Scientist: The target is a UspA domain-containing protein: MPGSPRDLDAILAPIDGSDCSFRALEFATGMAAQYDATLDVVHVTDEESAATDDLRTRARTLLDAAAIPTDLEVVEELDLEFRPAEQVGKTVLHLVTDRGYDHVVMGHHGSGTFERALIGSAAETVVEADRVPVTIVP

The starting nanobody, numbered sequentially along its chain, is: EVKLVESGGGLVQPGGSLRLSCAASGSDPSLSLMGWYRQTPGKQRDLVADILGDDLTFYGDSVKGRFTISRDNTKNTVYLQMNSLKPEDTAVYYCYGLKNLREEYWGQGTQVTVSS

Co-folded model of the target and the binder:
């Protein structure tokens, strides 16, 4: 039962550009509104590119439609070259630890593209850590 | 503003053990993520182990079951207990830490040599 003092004040939504991650973001905006929670949106990458700018634009459109004033935060991760999904998951857990998010909303499956920050695969790492409640959106 | 200093490296025979230590110091030395990478001659730097917060640990595949990472929050120190050492564990071991997800800190490295 959400809505108690320990339930839901701050939500983190990692995205990777896949349609699944954006469905997860849309779900997170509804959850944030329902629980009057803050929503932070992040993208983990080893290097900003034109694809990162496309992500910002698409995220801004969705967040504007939900009247959420937050912008996408881009987090650079040093070691995405090896096991990029595990590294994305570790970065999400690091954010939870440092910033105190009490809920994470993630896509179930990435696009299947060769993007280095595959959120769907990263969700397994976050779930297995058993450190924060996670909503997985298909 | 954070300095990492490793100690405990050395020469050890196969099957032996070593314990590495890494102390963080400076004006704000508390790091939520600390750990160890190693670099063998002619190869890339590899994750050995790291620890997030008090007890969330991650290990490289080649060291699982043989190495144990731990930390002492009162001393801002991370430890790596290395058991059942093999010649392929020979490397320079670097302490590292991350603050605010962007501030990387690296030690100078300590040599571990496993040889008969």
């Amino acid at each position: 039962m959400p809505g108690s003092p320990r339930d839901l004040d701050a939500i983190l939504a990692p995205i990777d550009g896949s349609d699944c991650s954006f469905r997860a973001l849309e779900f997170a905006t509804g959850m944030a509104a329902q629980y009057d929670a803050t929503l932070d949106v992040v993208h983990v990458t080893d290097e900003e590119s034109a694809a990162t700018d496309d992500l910002r634009t698409r995220a801004r459109t969705l967040l504007d439609a939900a009247a959420i004033p937050t912008d996408l935060e881009v987090v650079e991760e040093l070691d995405l070259e090896f096991r990029p999904a595990e590294q994305v998951g570790k970065t999400v857990l690091h954010l939870v630890t440092d910033r105190g998010y009490d809920h994470v909303v993630m896509g179930h499956h990435g696009s299947g593209t060769f993007e280095r920050a595959l959120i769907g695969s990263a969700a397994e790492t976050v779930v297995e850590a058993d450190r924060v409640p996670v909503t997985i959106v298909p | 503003e954070v300095k990492l200093v490793e100690s405990g490296g050395g020469l050890v025979q196969p099957g032996g053990s070593l314990r590495l230590s890494c102390a963080a110091s400076g004006s704000d030395p508390s790091l939520s993520l600390m750990g160890w990478y190693r670099q063998t001659p002619g190869k890339q730097r590899d994750l050995v182990a790291d620890i997030l917060g008090d007890d969330l640990t991650f290990y490289g595949d080649s060291v699982k079951g043989r190495f144990t990472i731990s930390r002492d929050n009162t001393k801002n120190t991370v430890y790596l207990q290395m058991n059942s050492l093999k010649p392929e564990d020979t490397a320079v071991y670097y302490c590292y830490g991350l603050k605010n997800l962007r501030e990387e800190y690296w030690g100078q490295g300590t040599q571990v040599t496993v040889s008969s």

Colleague: All structures and outcomes here are computed predictions, with no experimental check.

Scientist: What does p.Leu33Arg/p.Leu98Val do to the nanobody?

Colleague: It is predicted to impair binding severely. Both leucines, in CDR1 and CDR3, rest against the target's helical His94, and the mutant has no reliable pose. Either the long, charged arginine or the shorter valine could be responsible. The starting design remains the reference.

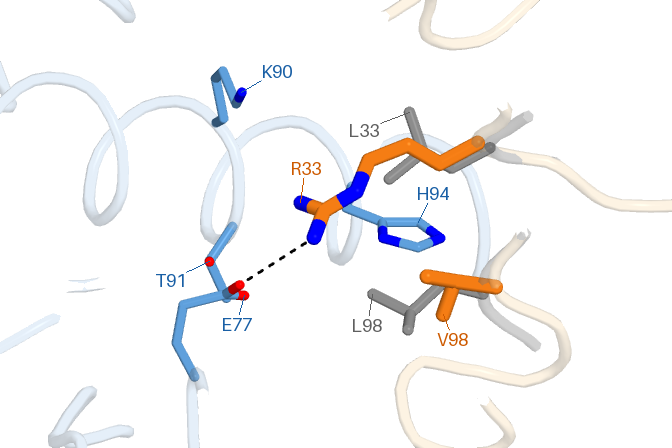
Mutations p.Leu33Arg/p.Leu98Val near target Lys90, Thr91 and His94, with old side chains gray, new ones orange and target residues blue. Dashes in these pictures mark polar contacts in a single prediction; some don't hold up in repeat predictions, and the text doesn't count them.

Scientist: And p.Ser32Leu/p.Glu104Lys?

Colleague: This candidate outperforms the reference in silico and replaces it. In CDR1, Ser32 hydrogen-bonds to target His94 and Asp98, whereas leucine packs against both and Thr97. Position 104, in CDR3, only grazes the target, but lysine may suit the nearby acidic Glu77. Elsewhere, binder Phe58 and Leu101 gain packing, Asp55 gains a backbone hydrogen bond, and Leu33 loses His94. Neither mutation can take sole credit.

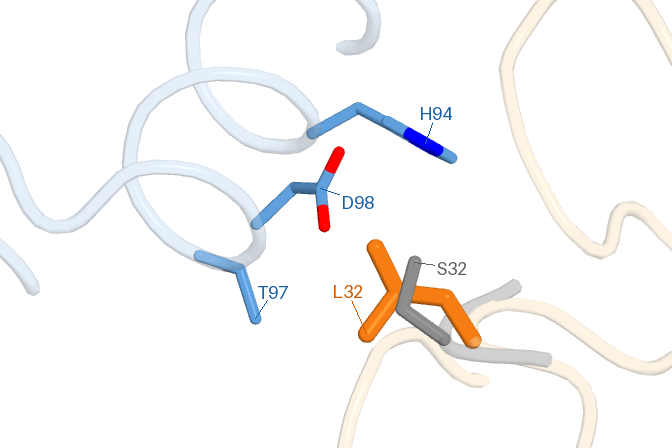
Mutation p.Ser32Leu with target His94, Thr97 and Asp98.

Scientist: What about p.Phe58Tyr/p.Lys104Tyr?

Colleague: The model makes it far less likely to bind, and finds no dependable pose. Phe58, in CDR2, lies against target Lys90 and Leu93, where an added hydroxyl may fit badly. Removing the binder's positive charge near target Glu77 could also matter.

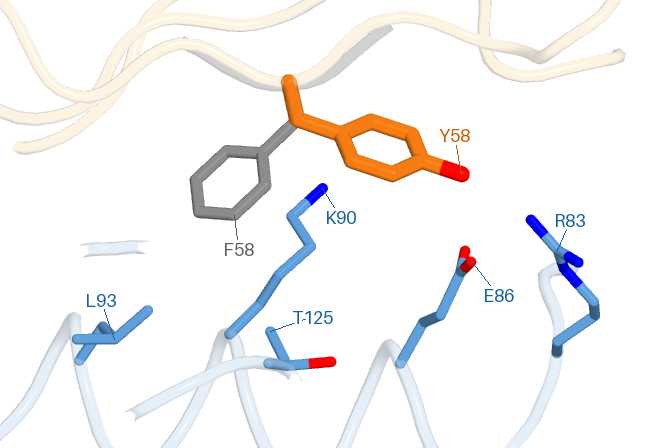
Mutation p.Phe58Tyr overlaid on the reference pose, near target Lys90 and Leu93.

Scientist: How does p.Asp50Phe/p.Asp55Ala fare?

Colleague: It is a much poorer predicted binder. These CDR2 aspartates form salt bridges with target Lys90 and Arg131, respectively. Neither replacement can pair with a positive charge, which plausibly explains why no convincing complex emerges.

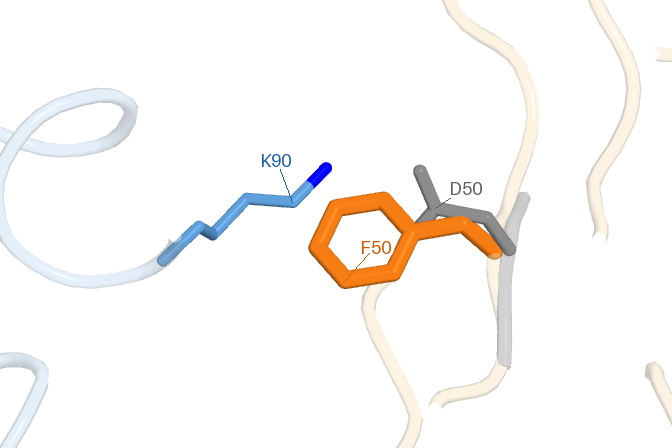
Mutation p.Asp50Phe overlaid on the reference pose, beside target Lys90.

Scientist: And p.Asp55Gly/p.Phe58Tyr?

Colleague: It underperforms badly in silico, with its placement uncertain. Glycine gives up the salt bridge to target Arg131 and may loosen CDR2, while tyrosine again alters the ring lying on target Lys90 and Leu93. Their effects cannot be separated.

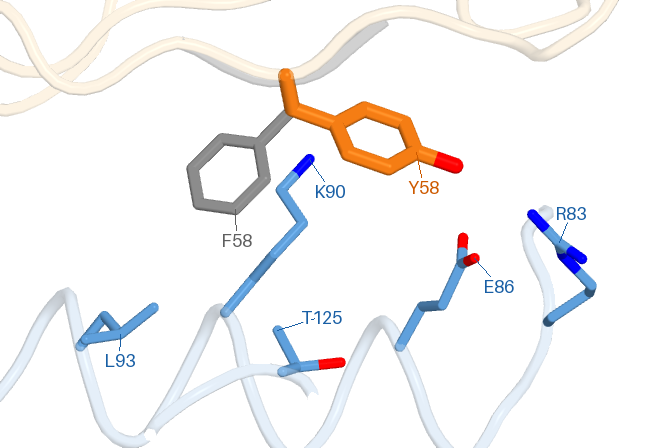
Mutation p.Phe58Tyr superimposed on the reference pose, by target Lys90 and Leu93.

Scientist: What happens with p.Phe58Tyr/p.Leu98Phe?

Colleague: The pair is predicted to be very harmful, leaving no trustworthy pose. Phenylalanine may be too bulky where binder Leu98 meets target His94. Tyr58 is a recurring suspect, though always in company.

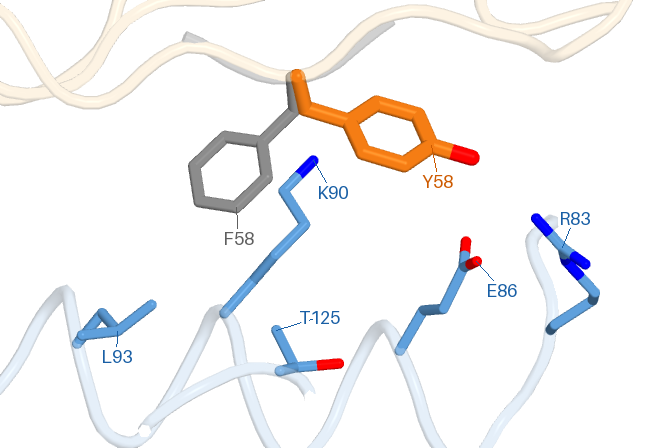
Mutation p.Phe58Tyr laid onto the reference pose, with target Lys90, Leu93 and Thr125.

Scientist: How about p.Leu101Met/p.Lys104Arg?

Colleague: It is a poorer predicted binder, so the reference stays. In CDR3, Leu101 touches target Thr91, His94 and Leu95, and methionine keeps only the latter two. Arg104 gains a salt bridge to target Glu77, but binder Asp55 loses its backbone hydrogen bond to Arg131, and binder Leu56 loses Leu93. The new charge pair apparently does not offset those losses.

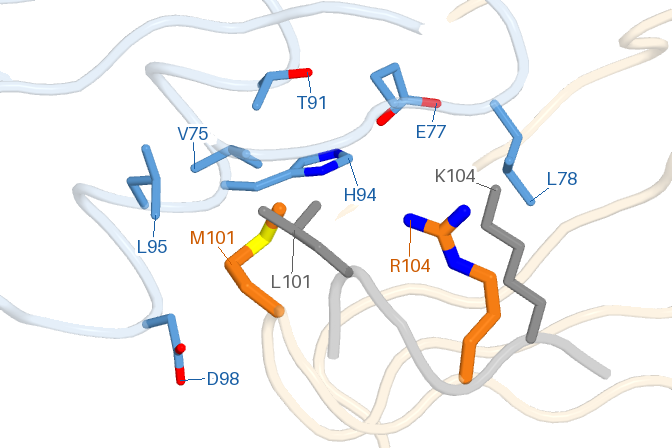
Mutations p.Leu101Met/p.Lys104Arg with target Glu77, Thr91, His94 and Leu95.

Scientist: And p.Leu52Lys/p.Leu101Gly?

Colleague: Predicted binding suffers heavily, and no pose is credible. Leu52, in CDR2, covers target Leu93, His94 and Thr97. Lysine would bring charge into that snug contact, while glycine strips away the side chain that binder Leu101 sets against the same helix.

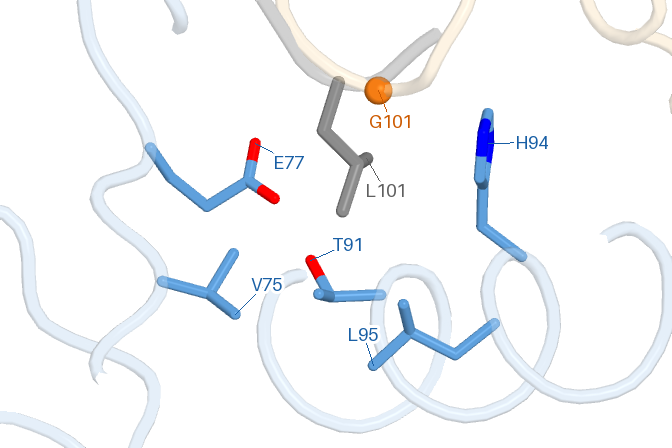
Mutation p.Leu101Gly overlaid on the reference pose, near target Thr91, His94 and Leu95.

Scientist: What does p.Leu52Gly/p.Asn100Trp give?

Colleague: A candidate much less likely to bind, by the model, which cannot place it reliably. Glycine removes binder Leu52's packing on the helix. Asn100, in CDR3, merely brushes target His94, and there may be no room for tryptophan.

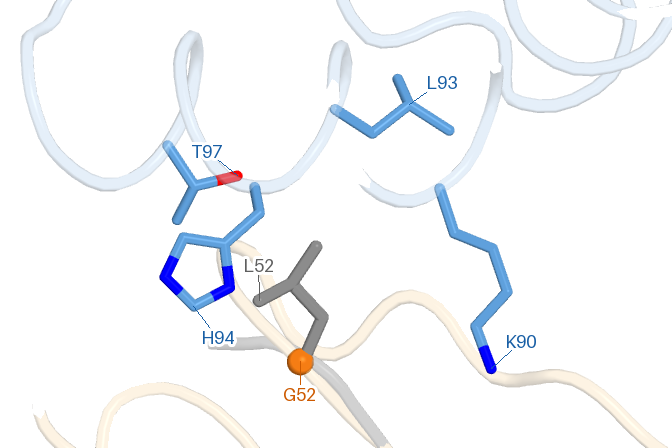
Mutation p.Leu52Gly overlaid on the reference pose, near target Leu93, His94 and Thr97.

Scientist: And p.Phe58Tyr/p.Leu101Phe?

Colleague: This one falls far below the reference in silico, without a settled pose. A rigid ring may not fit where binder Leu101 meets target Thr91, His94 and Leu95, but Tyr58 clouds that inference.

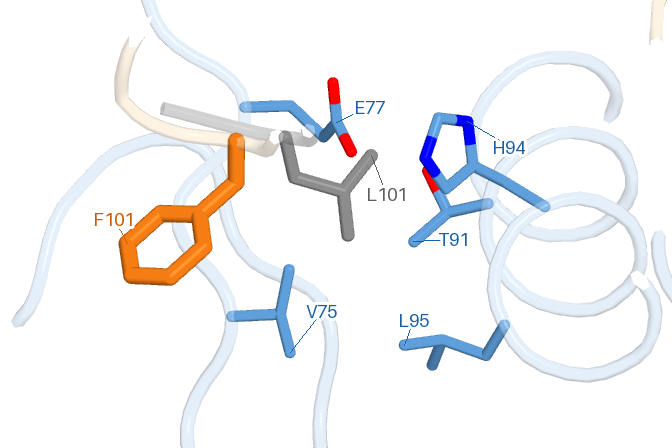
Mutation p.Leu101Phe overlaid on the reference pose, by target Thr91, His94 and Leu95.

Scientist: What about p.Gly53Asn alone?

Colleague: It is predicted to impair binding sharply, and the pose becomes unreliable. Gly53, in CDR2, hardly touches target Thr97, so contacts do not explain this. The loop may need glycine's small size or backbone freedom.

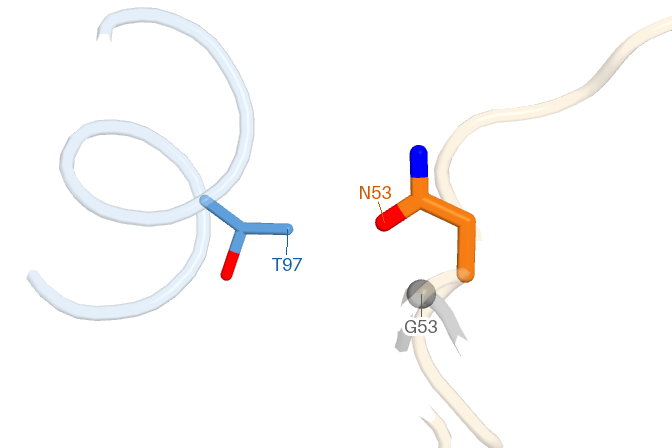
Mutation p.Gly53Asn overlaid on the reference pose, beside target Thr97.

Scientist: How does p.Leu33Gln/p.Arg102Tyr compare?

Colleague: It is a better predicted binder and becomes the reference. Binder Leu33 has no stable contact by now, whereas glutamine hydrogen-bonds to target His94. In CDR3, Arg102 only skims target Leu78, while tyrosine hydrogen-bonds to Glu73 on a target strand. Binder Lys104 also gains a salt bridge to Glu77, though Asp55 loses its backbone hydrogen bond. Either mutation, or both, may help by placing a polar group within reach of a partner.

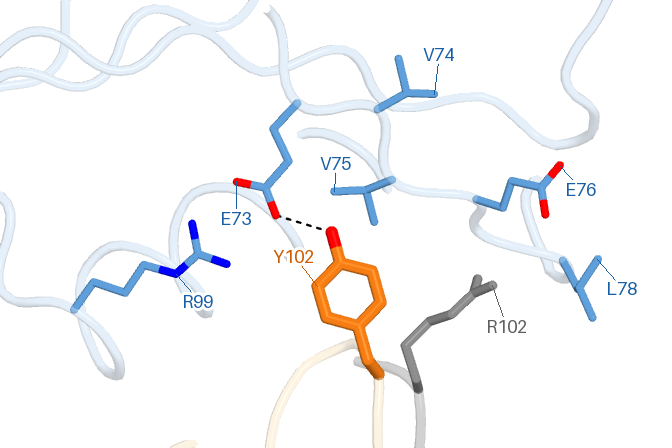
Mutation p.Arg102Tyr with target Glu73, Val74 and Leu78.

Scientist: And p.Asp50Tyr?

Colleague: By the model, binding becomes far less likely, with no clear pose. This mutation alone removes the salt bridge to target Lys90. Lost charge, added bulk or both could be the cause, as with phenylalanine here.

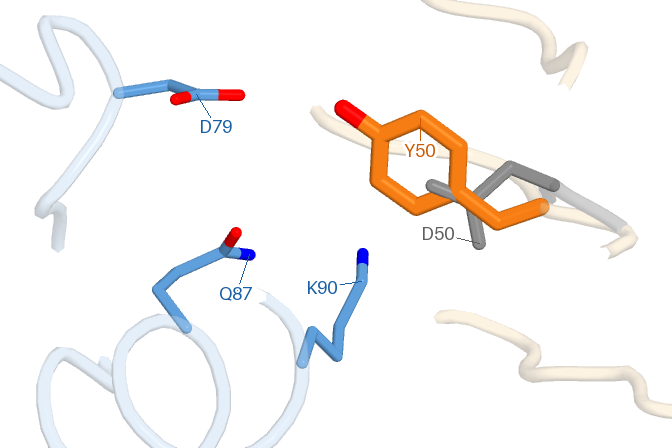
Mutation p.Asp50Tyr overlaid on the reference pose, near target Asp79, Gln87 and Lys90.

Scientist: What does p.Tyr96Arg do?

Colleague: It is predicted to improve binding, and is carried forward. Tyr96, at the base of CDR3, has no lasting target contact. Arginine forms salt bridges with both target Glu77 and Asp79, so its reach and charge appear to suit this acidic patch. Binder Lys104 adds a hydrogen bond to the target's Glu76 backbone, and binder Asp50 now packs against Lys90.

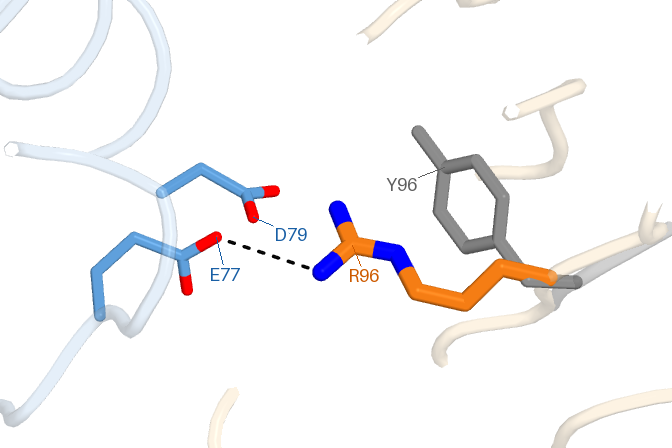
Mutation p.Tyr96Arg with target Glu77 and Asp79.

Scientist: And p.Phe58Arg?

Colleague: It underperforms drastically in silico, yielding no reliable complex. Arginine replaces the ring on target Lys90 and Leu93 and would bring a positive charge close to that lysine. Together with the tyrosine candidates, this suggests the site prefers a nonpolar ring.

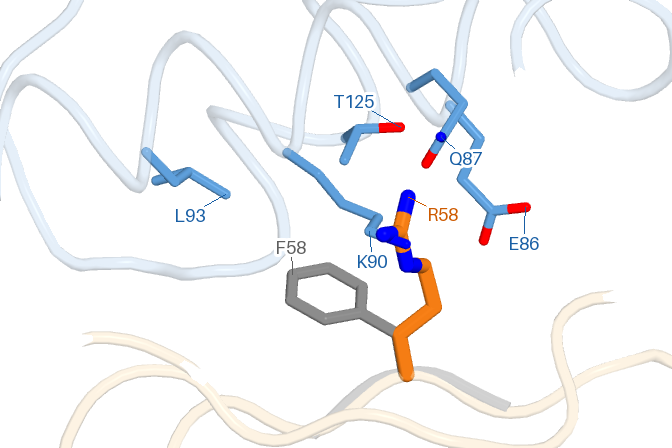
Mutation p.Phe58Arg overlaid on the reference pose, near target Glu86, Lys90 and Leu93.

Scientist: What about p.Leu52Ile/p.Asn100Ser?

Colleague: The pair is predicted to be harmless but no real gain, so the reference stands. Isoleucine keeps target His94 and Thr97 while losing Leu93, and serine, like asparagine, only grazes His94. Preserving a branched hydrophobic side chain at binder position 52 seems sufficient.

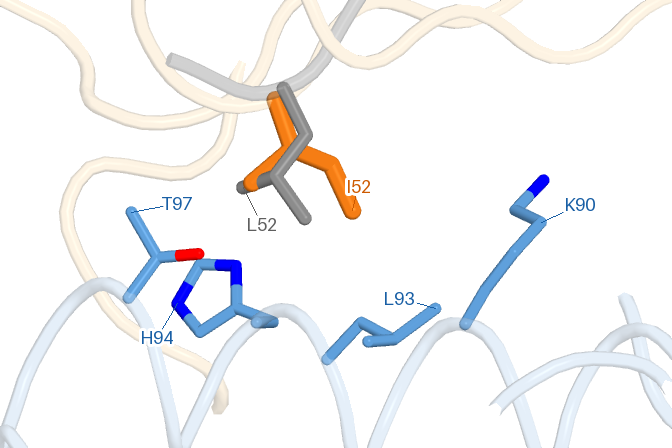
Mutation p.Leu52Ile with target Leu93, His94 and Thr97.

Scientist: Which design is best overall?

Colleague: The one carrying p.Ser32Leu/p.Leu33Gln/p.Tyr96Arg/p.Arg102Tyr/p.Glu104Lys, a far better predicted binder than the start, with a confidently modelled interface: EVKLVESGGGLVQPGGSLRLSCAASGSDPSLLQMGWYRQTPGKQRDLVADILGDDLTFYGDSVKGRFTISRDNTKNTVYLQMNSLKPEDTAVYYCRGLKNLYEKYWGQGTQVTVSS

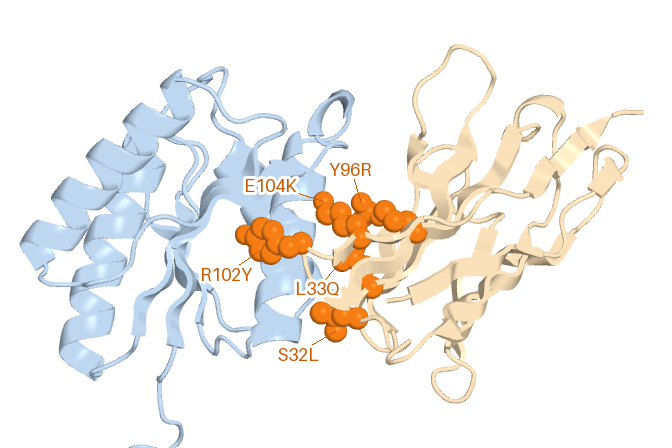
The final complex, with the target pale blue, the binder pale orange and the mutated side chains as orange spheres.

Scientist: So what does this target want from a binder?

Colleague: The predictions favor close packing on the target helix around His94, from binder leucines 32, 52, 98 and 101 plus Phe58, with Gln33 supplying a hydrogen bond. Isoleucine is tolerated at 52, and binder Leu56 extends the packing to target Ala129 and Arg131.

Around that core, they favor complementary charges. Binder Asp50, Asp55 and Asp61 pair with target Lys90, Arg131 and Arg83, respectively. Binder Arg96 and Lys104 meet the acidic patch at Glu77 and Asp79, and Tyr102 hydrogen-bonds to target Glu73.

They argue against an aromatic at binder position 50, arginine at 58 and asparagine in place of Gly53. Less certainly, since the evidence comes from paired mutations, they also disfavor tyrosine at 58, losing Asp55, and making the core leucines smaller, aromatic or charged.